# A nanobody against a Kingella DUF1311 protein

## The target and its site

The target was a DUF1311 domain-containing protein from Kingella, possibly represented here by a single domain. The binder was a nanobody of 115 residues.

Target sequence: MKKRATIALVFALIAGSAQANTPAAESEYDPRDYPKMTQCFNAAEQANNGILADFDAQDCYQDEISRQEKRMNAALAKLNARKPAQKAQLKREQARWLNKRKADSDKEFEGPATNGYGVMLKMTADRADALEKRLAR

Starting nanobody: QVQLQESGGGLVQAGGSLRLSCAASGSISDDGYVTWYRQAPGKQREWVATMISDGRAGYASSVEGRFTLSRDNAKNTVYLQMNSLKPEDTAVYYCNLFQGGETYWGQGTQVTVSS

Computed backbone of the complex, before any changes:
Amino acid sequence: MKKRATIALVFALIAGSAQANTPAAESEYDPRDYPKMTQCFNAAEQANNGILADFDAQDCYQDEISRQEKRMNAALAKLNARKPAQKAQLKREQARWLNKRKADSDKEFEGPATNGYGVMLKMTADRADALEKRLAR
Amino acid sequence: QVQLQESGGGLVQAGGSLRLSCAASGSISDDGYVTWYRQAPGKQREWVATMISDGRAGYASSVEGRFTLSRDNAKNTVYLQMNSLKPEDTAVYYCNLFQGGETYWGQGTQVTVSS
């Protein structure tokens, strides 16, 4: 079940006639993949009479991005320790990825900030997943 | 650890201008995002504008064309120039910095626009 679109629909529907901008980028995600961020959205919505404001969503996104960056950096550190011959290559790969994340995120920050954070979150979580899979090989 | 301090708020007549400052105690990186929010009495805090880079910014539709962001890297400061102010712009204005996976908030500065 695809919950990213559901969360976006809920924001738009809850706002009623509110002119909520398009939420995060079209990439799909399952709220079960981000249980703490989902709890954060739910808590903020409850505290605000069933309304999740952009401000509250921004904090939830920022906290989750921080968690995913910690995952990514931990995986990088383990790869550097276990596969030292690949360290220089991995550093170049990571630098290119960071540049792409910035470019894609900045494009979305020309609208509501949550769009930029949504792209940043998706890209960071995917990178952490990819690095963790590389460790498992 | 970065600390943020907003300043430049005050009382102004409708149609007037103010410039808010968000001063950081350390460097604001080129990868940092500085965001202004505002909160009017009895209302939810709402997004106003985001500073991406020198000369690049996003704005809420309610302020676009009236508010302009700029940045002075030597002073670690982002400015919000607010022109053609309306009573509806009355709020506490907050700045937020997100960089290096860390979030920083200022304490806010009051803007009051009288009719």

Numbering runs sequentially along each chain, not by an antibody scheme. All structures and binding effects described here were computed, not measured in a laboratory.

The site was largely helical. One stretch of the target presented Phe55, Gln58, Gln62 and Ile65; another presented Asp106 and led into a loop containing Phe109. The starting nanobody's framework covered Phe55, its CDR1 and CDR2 met Asp106 and Phe109, and its CDR3 lay against Gln62. Each design was made from, and compared with, the best so far, called the working design. Replacements always refer to the nanobody.

## The CDR2 flank and the CDR3 contacts

The design p.Ala57Ser + p.Gly58Ala + p.Gly100Asp + p.Glu102Gln ranked lower than the start. These positions reached the target only faintly, if at all, before or after. Elsewhere, binder Arg56 lost its salt bridge to target Asp106, and binder Gln44 stopped packing on target Asn48. No single replacement could be blamed.

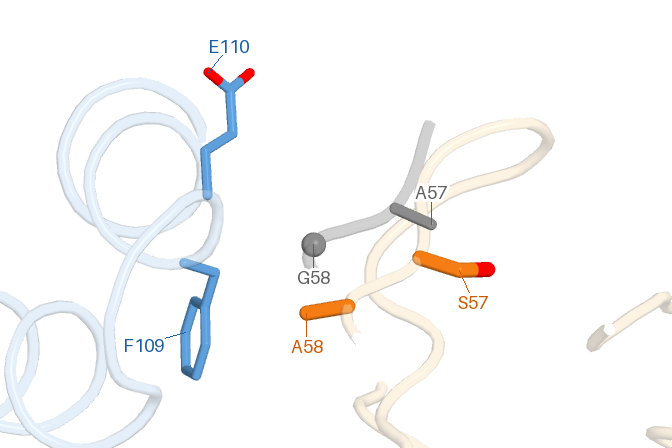
Replacements p.Gly58Ala + p.Ala57Ser near target Phe109 and Glu110, with old side chains gray, new ones orange and target residues blue. Only one of the repeated predictions is pictured each time, with dashes for its possible hydrogen bonds; the text counts only contacts that most of the models share.

In CDR3, p.Phe98Val was predicted to diminish binding greatly. The phenylalanine had rested against target Gln62, Ile65, Tyr117 and Met120, whereas the variant could not be placed reliably. Valine was probably too short to span that surface.

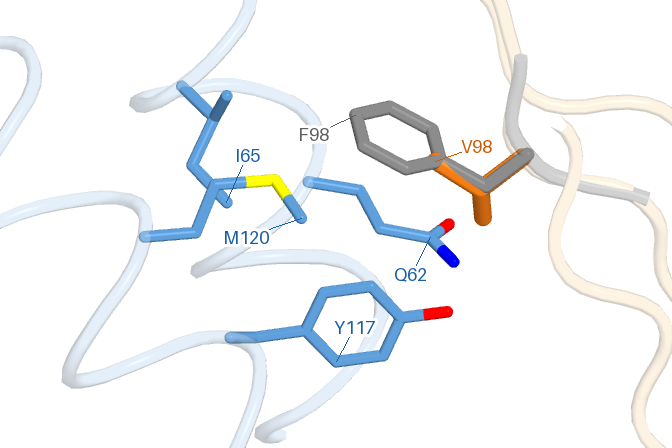
The p.Phe98Val variant laid onto the earlier pose, with target Gln62, Ile65, Tyr117 and Met120.

With p.Phe98Trp, the design underperformed in silico. Tryptophan kept the same partners, and binder Tyr33 gained a hydrogen bond to target Ser105, but binder Asn96 lost its bond to target Gln62. The larger ring may have disturbed its polar neighbours.

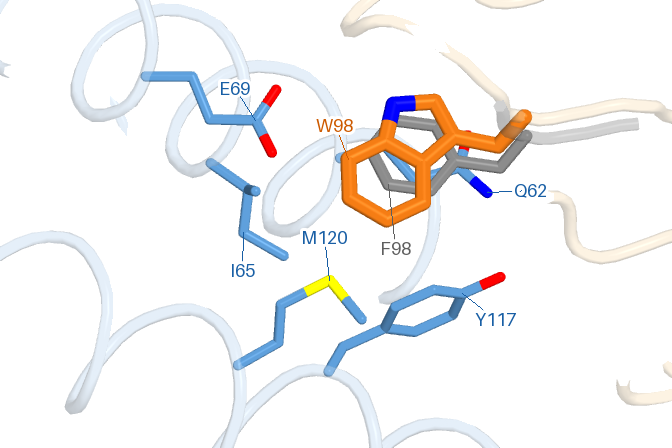
Replacement p.Phe98Trp among target Gln62, Ile65, Glu69, Tyr117 and Met120.

Further along CDR3, p.Thr103Ser was superior by the score and became the working design. Both side chains hydrogen-bonded to target Gln62, so the contacts did not explain the benefit of removing a methyl group.

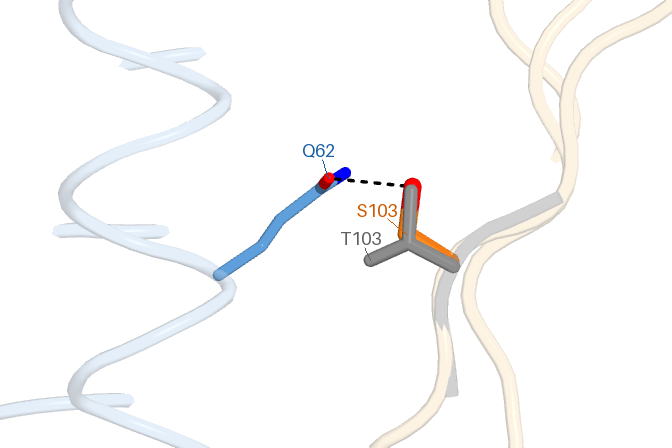
Replacement p.Thr103Ser beside target Gln62.

On this new background, p.Phe98Val ranked far lower. Once more, exchanging the broad ring for a short branch left no trustworthy model of the complex.

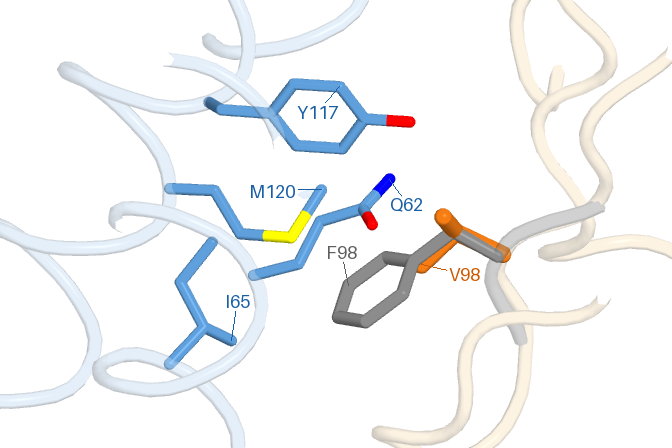
The p.Phe98Val variant on the earlier design's pose, beside target Gln62, Ile65, Tyr117 and Met120.

The pair p.Thr35Gly + p.Phe98Ile was expected to be a weaker binder. Ile98 retained only target Tyr117, and Gly35 gave up threonine's faint contacts in CDR1. The nanobody shifted: its Tyr37 and Trp47 gained hydrogen bonds to the backbone of target Ala113 and Gly111, respectively, while its Tyr33 left target Met120. These new framework bonds apparently did not repay the lost packing.

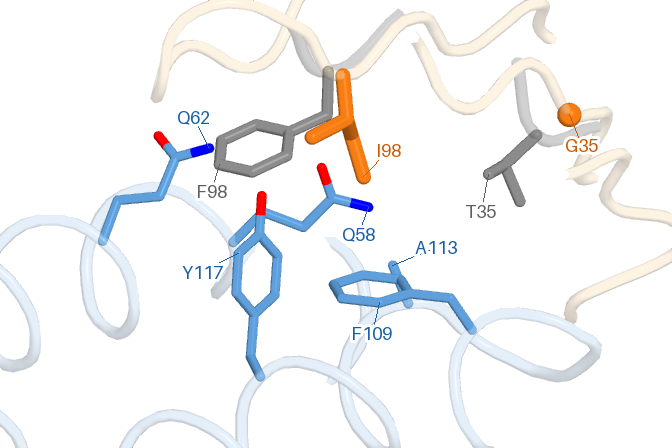
Replacements p.Phe98Ile + p.Thr35Gly, with the old binder laid onto the new pose, near target Gln58, Gln62, Phe109, Ala113 and Tyr117.

## CDR2 and the surface around Asp106

The combination p.Gly32Ala + p.Ile52Leu + p.Ser53Thr + p.Gly100Gln outperformed the working design in silico and took its place. In CDR2, Ser53 had made no lasting contact, but Thr53 packed against target Asp106 and formed side-chain and backbone hydrogen bonds with it. Leu52 kept target Asp106 and Phe109 while leaving Glu110; Ala32 and Gln100 added no firm contact.

Binder Asp30 and Asp31 also gained salt bridges to target Lys102 and Arg101, respectively, although binder Arg56 lost its bridge to target Glu110. The threonine was a plausible contributor, but its effect was not isolated.

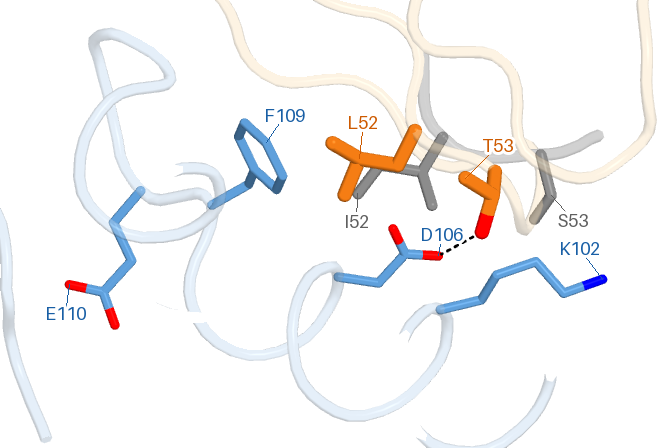
Replacements p.Ile52Leu + p.Ser53Thr near target Lys102, Asp106, Phe109 and Glu110.

Next, p.Leu52Ile + p.Thr53Ser + p.Gln100Gly + p.Ser103Ile was far inferior by the score. Ile52 packed much as leucine had, but Ser53 left target Asp106 for a hydrogen bond to Lys102. Ile103, lacking a hydroxyl, could only lean on target Gln62. The bridge from binder Asp30 and the bond from binder Asn96 to target Gln58 also disappeared, so the cost may have come from both ends of the interface.

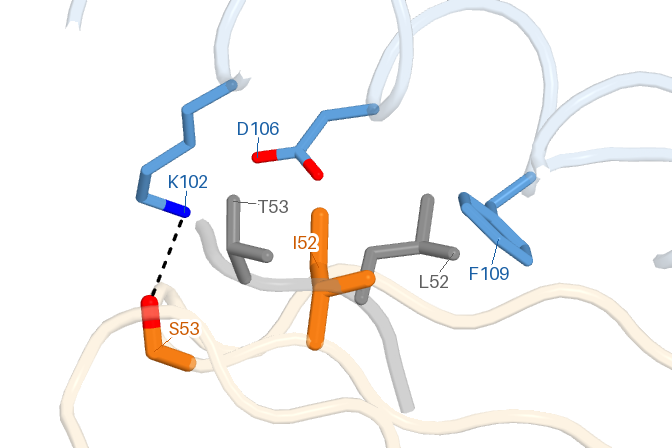
Replacements p.Leu52Ile + p.Thr53Ser near target Lys102, Asp106 and Phe109.

Within CDR2, p.Asp54Asn + p.Gly58Asn was predicted to boost binding and was carried forward. Binder Asp54 had held a negative charge close to target Asp106; neutral asparagine kept the backbone hydrogen bond and added packing. Binder Asn58 bonded to the backbone of target Phe109, where glycine had made no lasting contact, and binder Gly101 regained a backbone bond to target Glu69. Less repulsion, new bonding or both could have accounted for the gain.

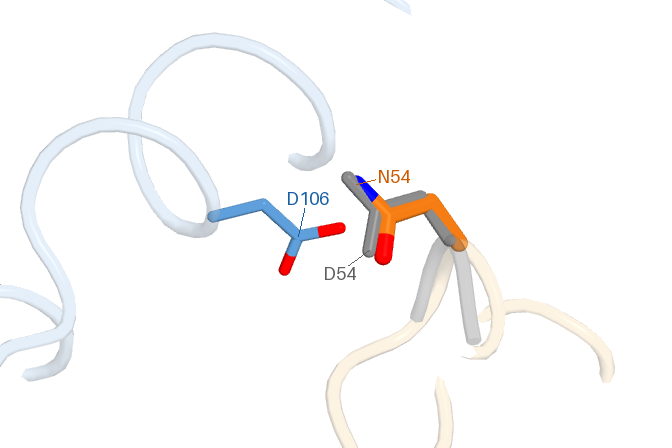
Replacement p.Asp54Asn beside target Asp106.

## The aromatic positions and their neighbours

The set p.Tyr33Trp + p.Gln100His + p.Glu102Ala + p.Ser103Leu underperformed badly in silico, and no dependable complex emerged. In CDR1, Tyr33 had hydrogen-bonded to target Asp106 while packing against Phe109 and Met120. The set removed both its hydroxyl and the Ser103 hydroxyl that met target Gln62. These were likelier causes than the peripheral changes at binder positions 100 and 102.

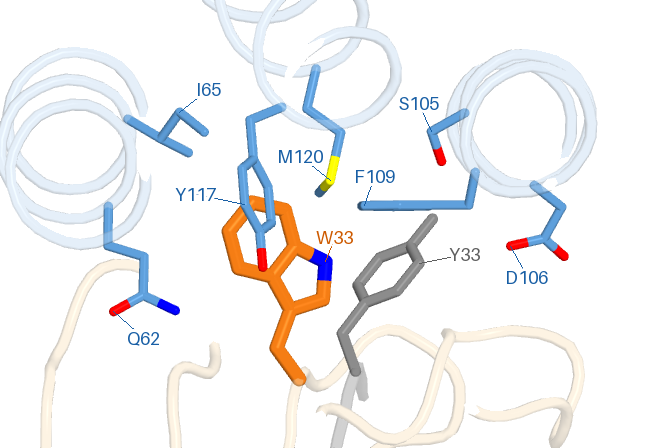
Replacement p.Tyr33Trp among target Gln62, Ile65, Ser105, Asp106, Phe109, Tyr117 and Met120.

A much weaker binder was expected from p.Leu52Val + p.Phe98Gln, whose placement remained uncertain. Valine shortened the side chain facing target Asp106 and Phe109, while glutamine put a polar amide where a ring had met target Gln62, Ile65 and Tyr117. Either could have eroded the packing.

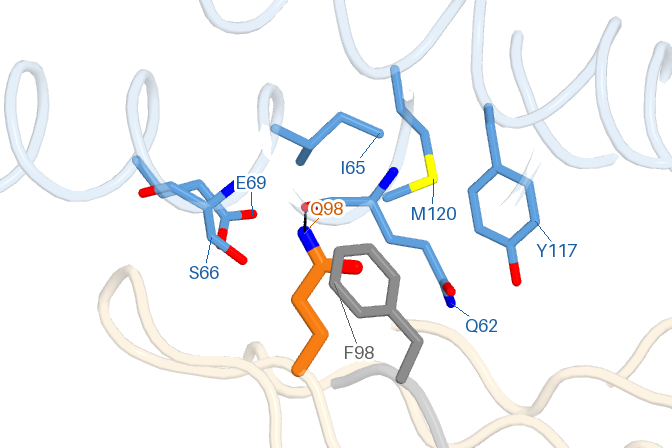
Replacement p.Phe98Gln among target Gln62, Ile65, Ser66, Glu69, Tyr117 and Met120.

On its own, p.Ser103Val ranked far lower. Valine touched target Gln62 but could not hydrogen-bond to it, and binder Asn96 and Gly101 lost their bonds to target Gln58 and Glu69, respectively. Since threonine, similar in shape to valine, had kept the Gln62 bond, the hydroxyl seemed to help hold CDR3 in place.

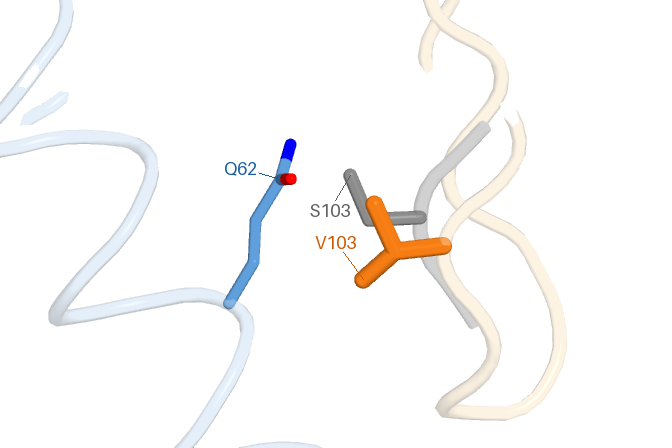
Replacement p.Ser103Val beside target Gln62.

For p.Tyr33His + p.Gly101Asn, binding was predicted to diminish sharply, with no credible arrangement on the target. Histidine offered less reach and less hydrophobic surface than tyrosine. Gly101 had bonded through its backbone to target Ser66 and Glu69, and a side chain there may have hindered that approach.

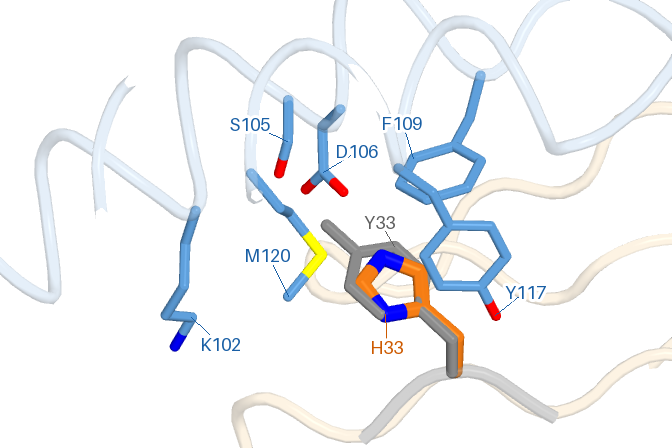
Replacement p.Tyr33His near target Lys102, Ser105, Asp106, Phe109, Tyr117 and Met120.

The design p.Tyr33Asp + p.Gly101Ser was greatly inferior by the score and could not be positioned with confidence. It altered the same contacts, this time bringing an acid toward target Asp106 and a smaller side chain toward target Ser66 and Glu69.

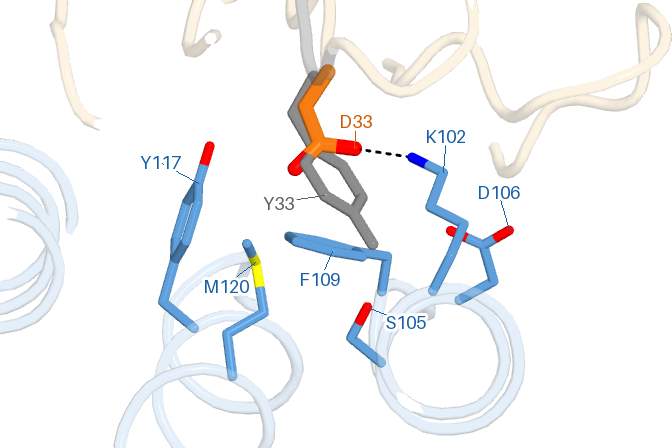
Replacement p.Tyr33Asp near target Lys102, Ser105, Asp106, Phe109, Tyr117 and Met120.

Alone, p.Tyr33Asp ranked far lower and gave no reliable complex. Aspartate probably both repelled target Asp106 and left Phe109 and Met120 uncovered. Because this replacement sufficed for a large loss, the preceding design revealed little about binder Gly101.

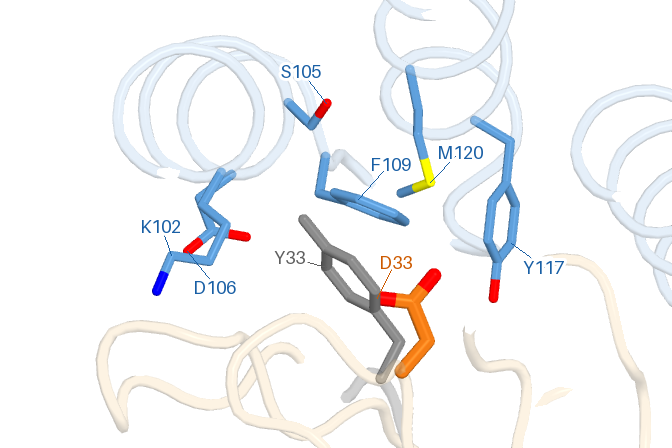
The p.Tyr33Asp variant laid onto the earlier pose, with target Lys102, Ser105, Asp106, Phe109, Tyr117 and Met120.

Revisited here, p.Phe98Trp was expected to be a far weaker binder. Unlike on the starting background, it yielded no convincing placement. The remodelled interface may have had less room for a large ring beside target Gln62, Ile65 and Tyr117, though no contacts were available to confirm this.

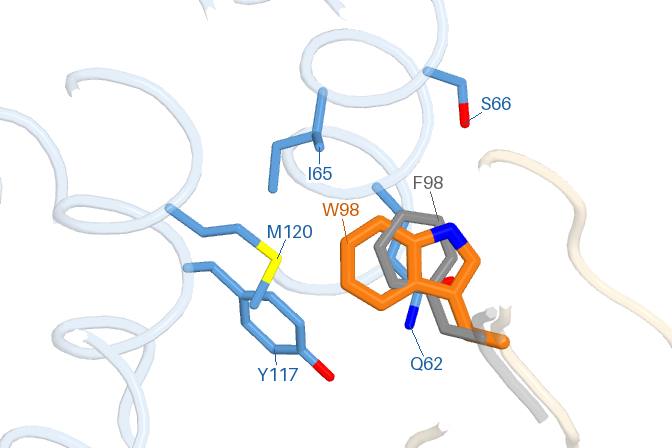
Replacement p.Phe98Trp among target Gln62, Ile65, Ser66, Tyr117 and Met120.

## CDR2 between Lys102 and Phe109

With p.Thr53Arg, the design underperformed severely in silico, and its position was unresolved. Threonine had fitted against target Lys102 and Asp106, hydrogen-bonding to the latter. Although arginine can pair with aspartate, its length and the nearby positive charges of target Arg101 and Lys102 probably worked against it.

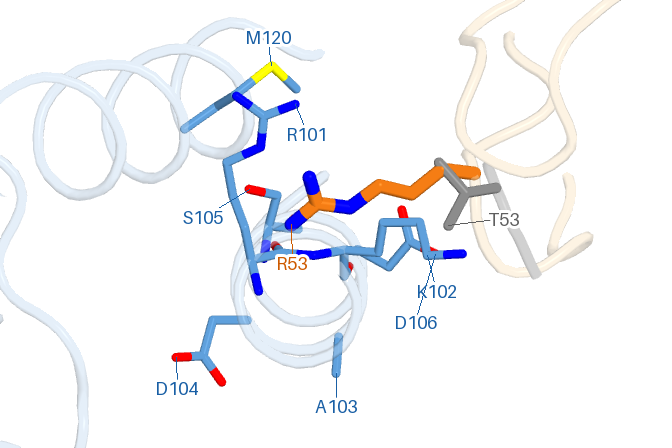
The p.Thr53Arg variant laid onto the earlier pose, with target Arg101 through Asp106 and Met120.

The pair p.Leu52Ile + p.Asn58Ala was inferior by the score. Isoleucine kept leucine's partners, but alanine only grazed the target loop and lost the hydrogen bond to the backbone of Phe109. Binder Asp30 also lost its bridge to target Lys102. The missing amide was a plausible cause, although the replacements were not separated.

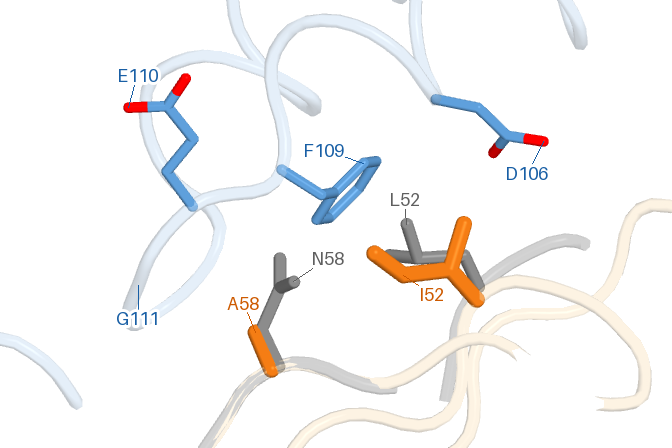
Replacements p.Leu52Ile + p.Asn58Ala near target Asp106, Phe109, Glu110 and Gly111.

## The whole interface

The best design overall carried p.Gly32Ala + p.Ile52Leu + p.Ser53Thr + p.Asp54Asn + p.Gly58Asn + p.Gly100Gln + p.Thr103Ser. It ranked far higher than the start, and its interface was predicted with confidence.

Final nanobody: QVQLQESGGGLVQAGGSLRLSCAASGSISDDAYVTWYRQAPGKQREWVATMLTNGRANYASSVEGRFTLSRDNAKNTVYLQMNSLKPEDTAVYYCNLFQQGESYWGQGTQVTVSS

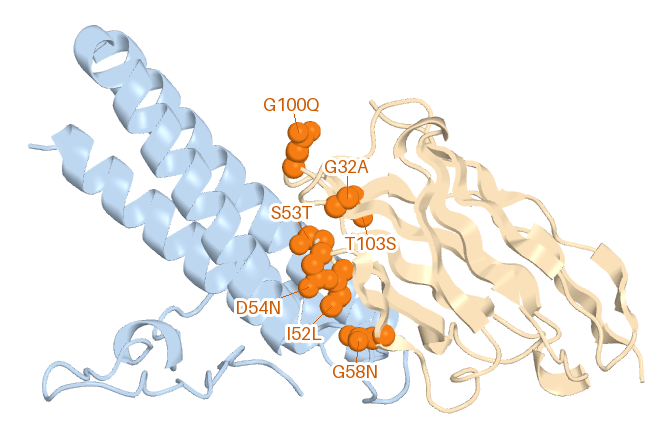
The whole final complex, with the target pale blue, the nanobody pale orange and side chains that differ from the start as orange spheres.

The predictions favored two aromatic anchors on the binder: Tyr33, bonding to target Asp106 while covering Phe109 and Met120, and Phe98, against target Gln62, Ile65 and Tyr117. At binder position 103 they favored a small hydroxyl side chain for target Gln62, with serine ahead of threonine.

In CDR2 they favored neutral residues, supported mostly in combination: Leu52 for packing, Thr53 and Asn54 at target Asp106, and Asn58 at the backbone of target Phe109. Binder Asp30 and Asp31 complemented target Lys102 and Arg101, while binder Tyr37, Arg45, Trp47 and Asn96 supplied contacts that were never tested by replacement.

The predictions argued against acids facing target Asp106, arginine at binder position 53, purely hydrophobic side chains at 103, and either shrinking or enlarging the ring at 98.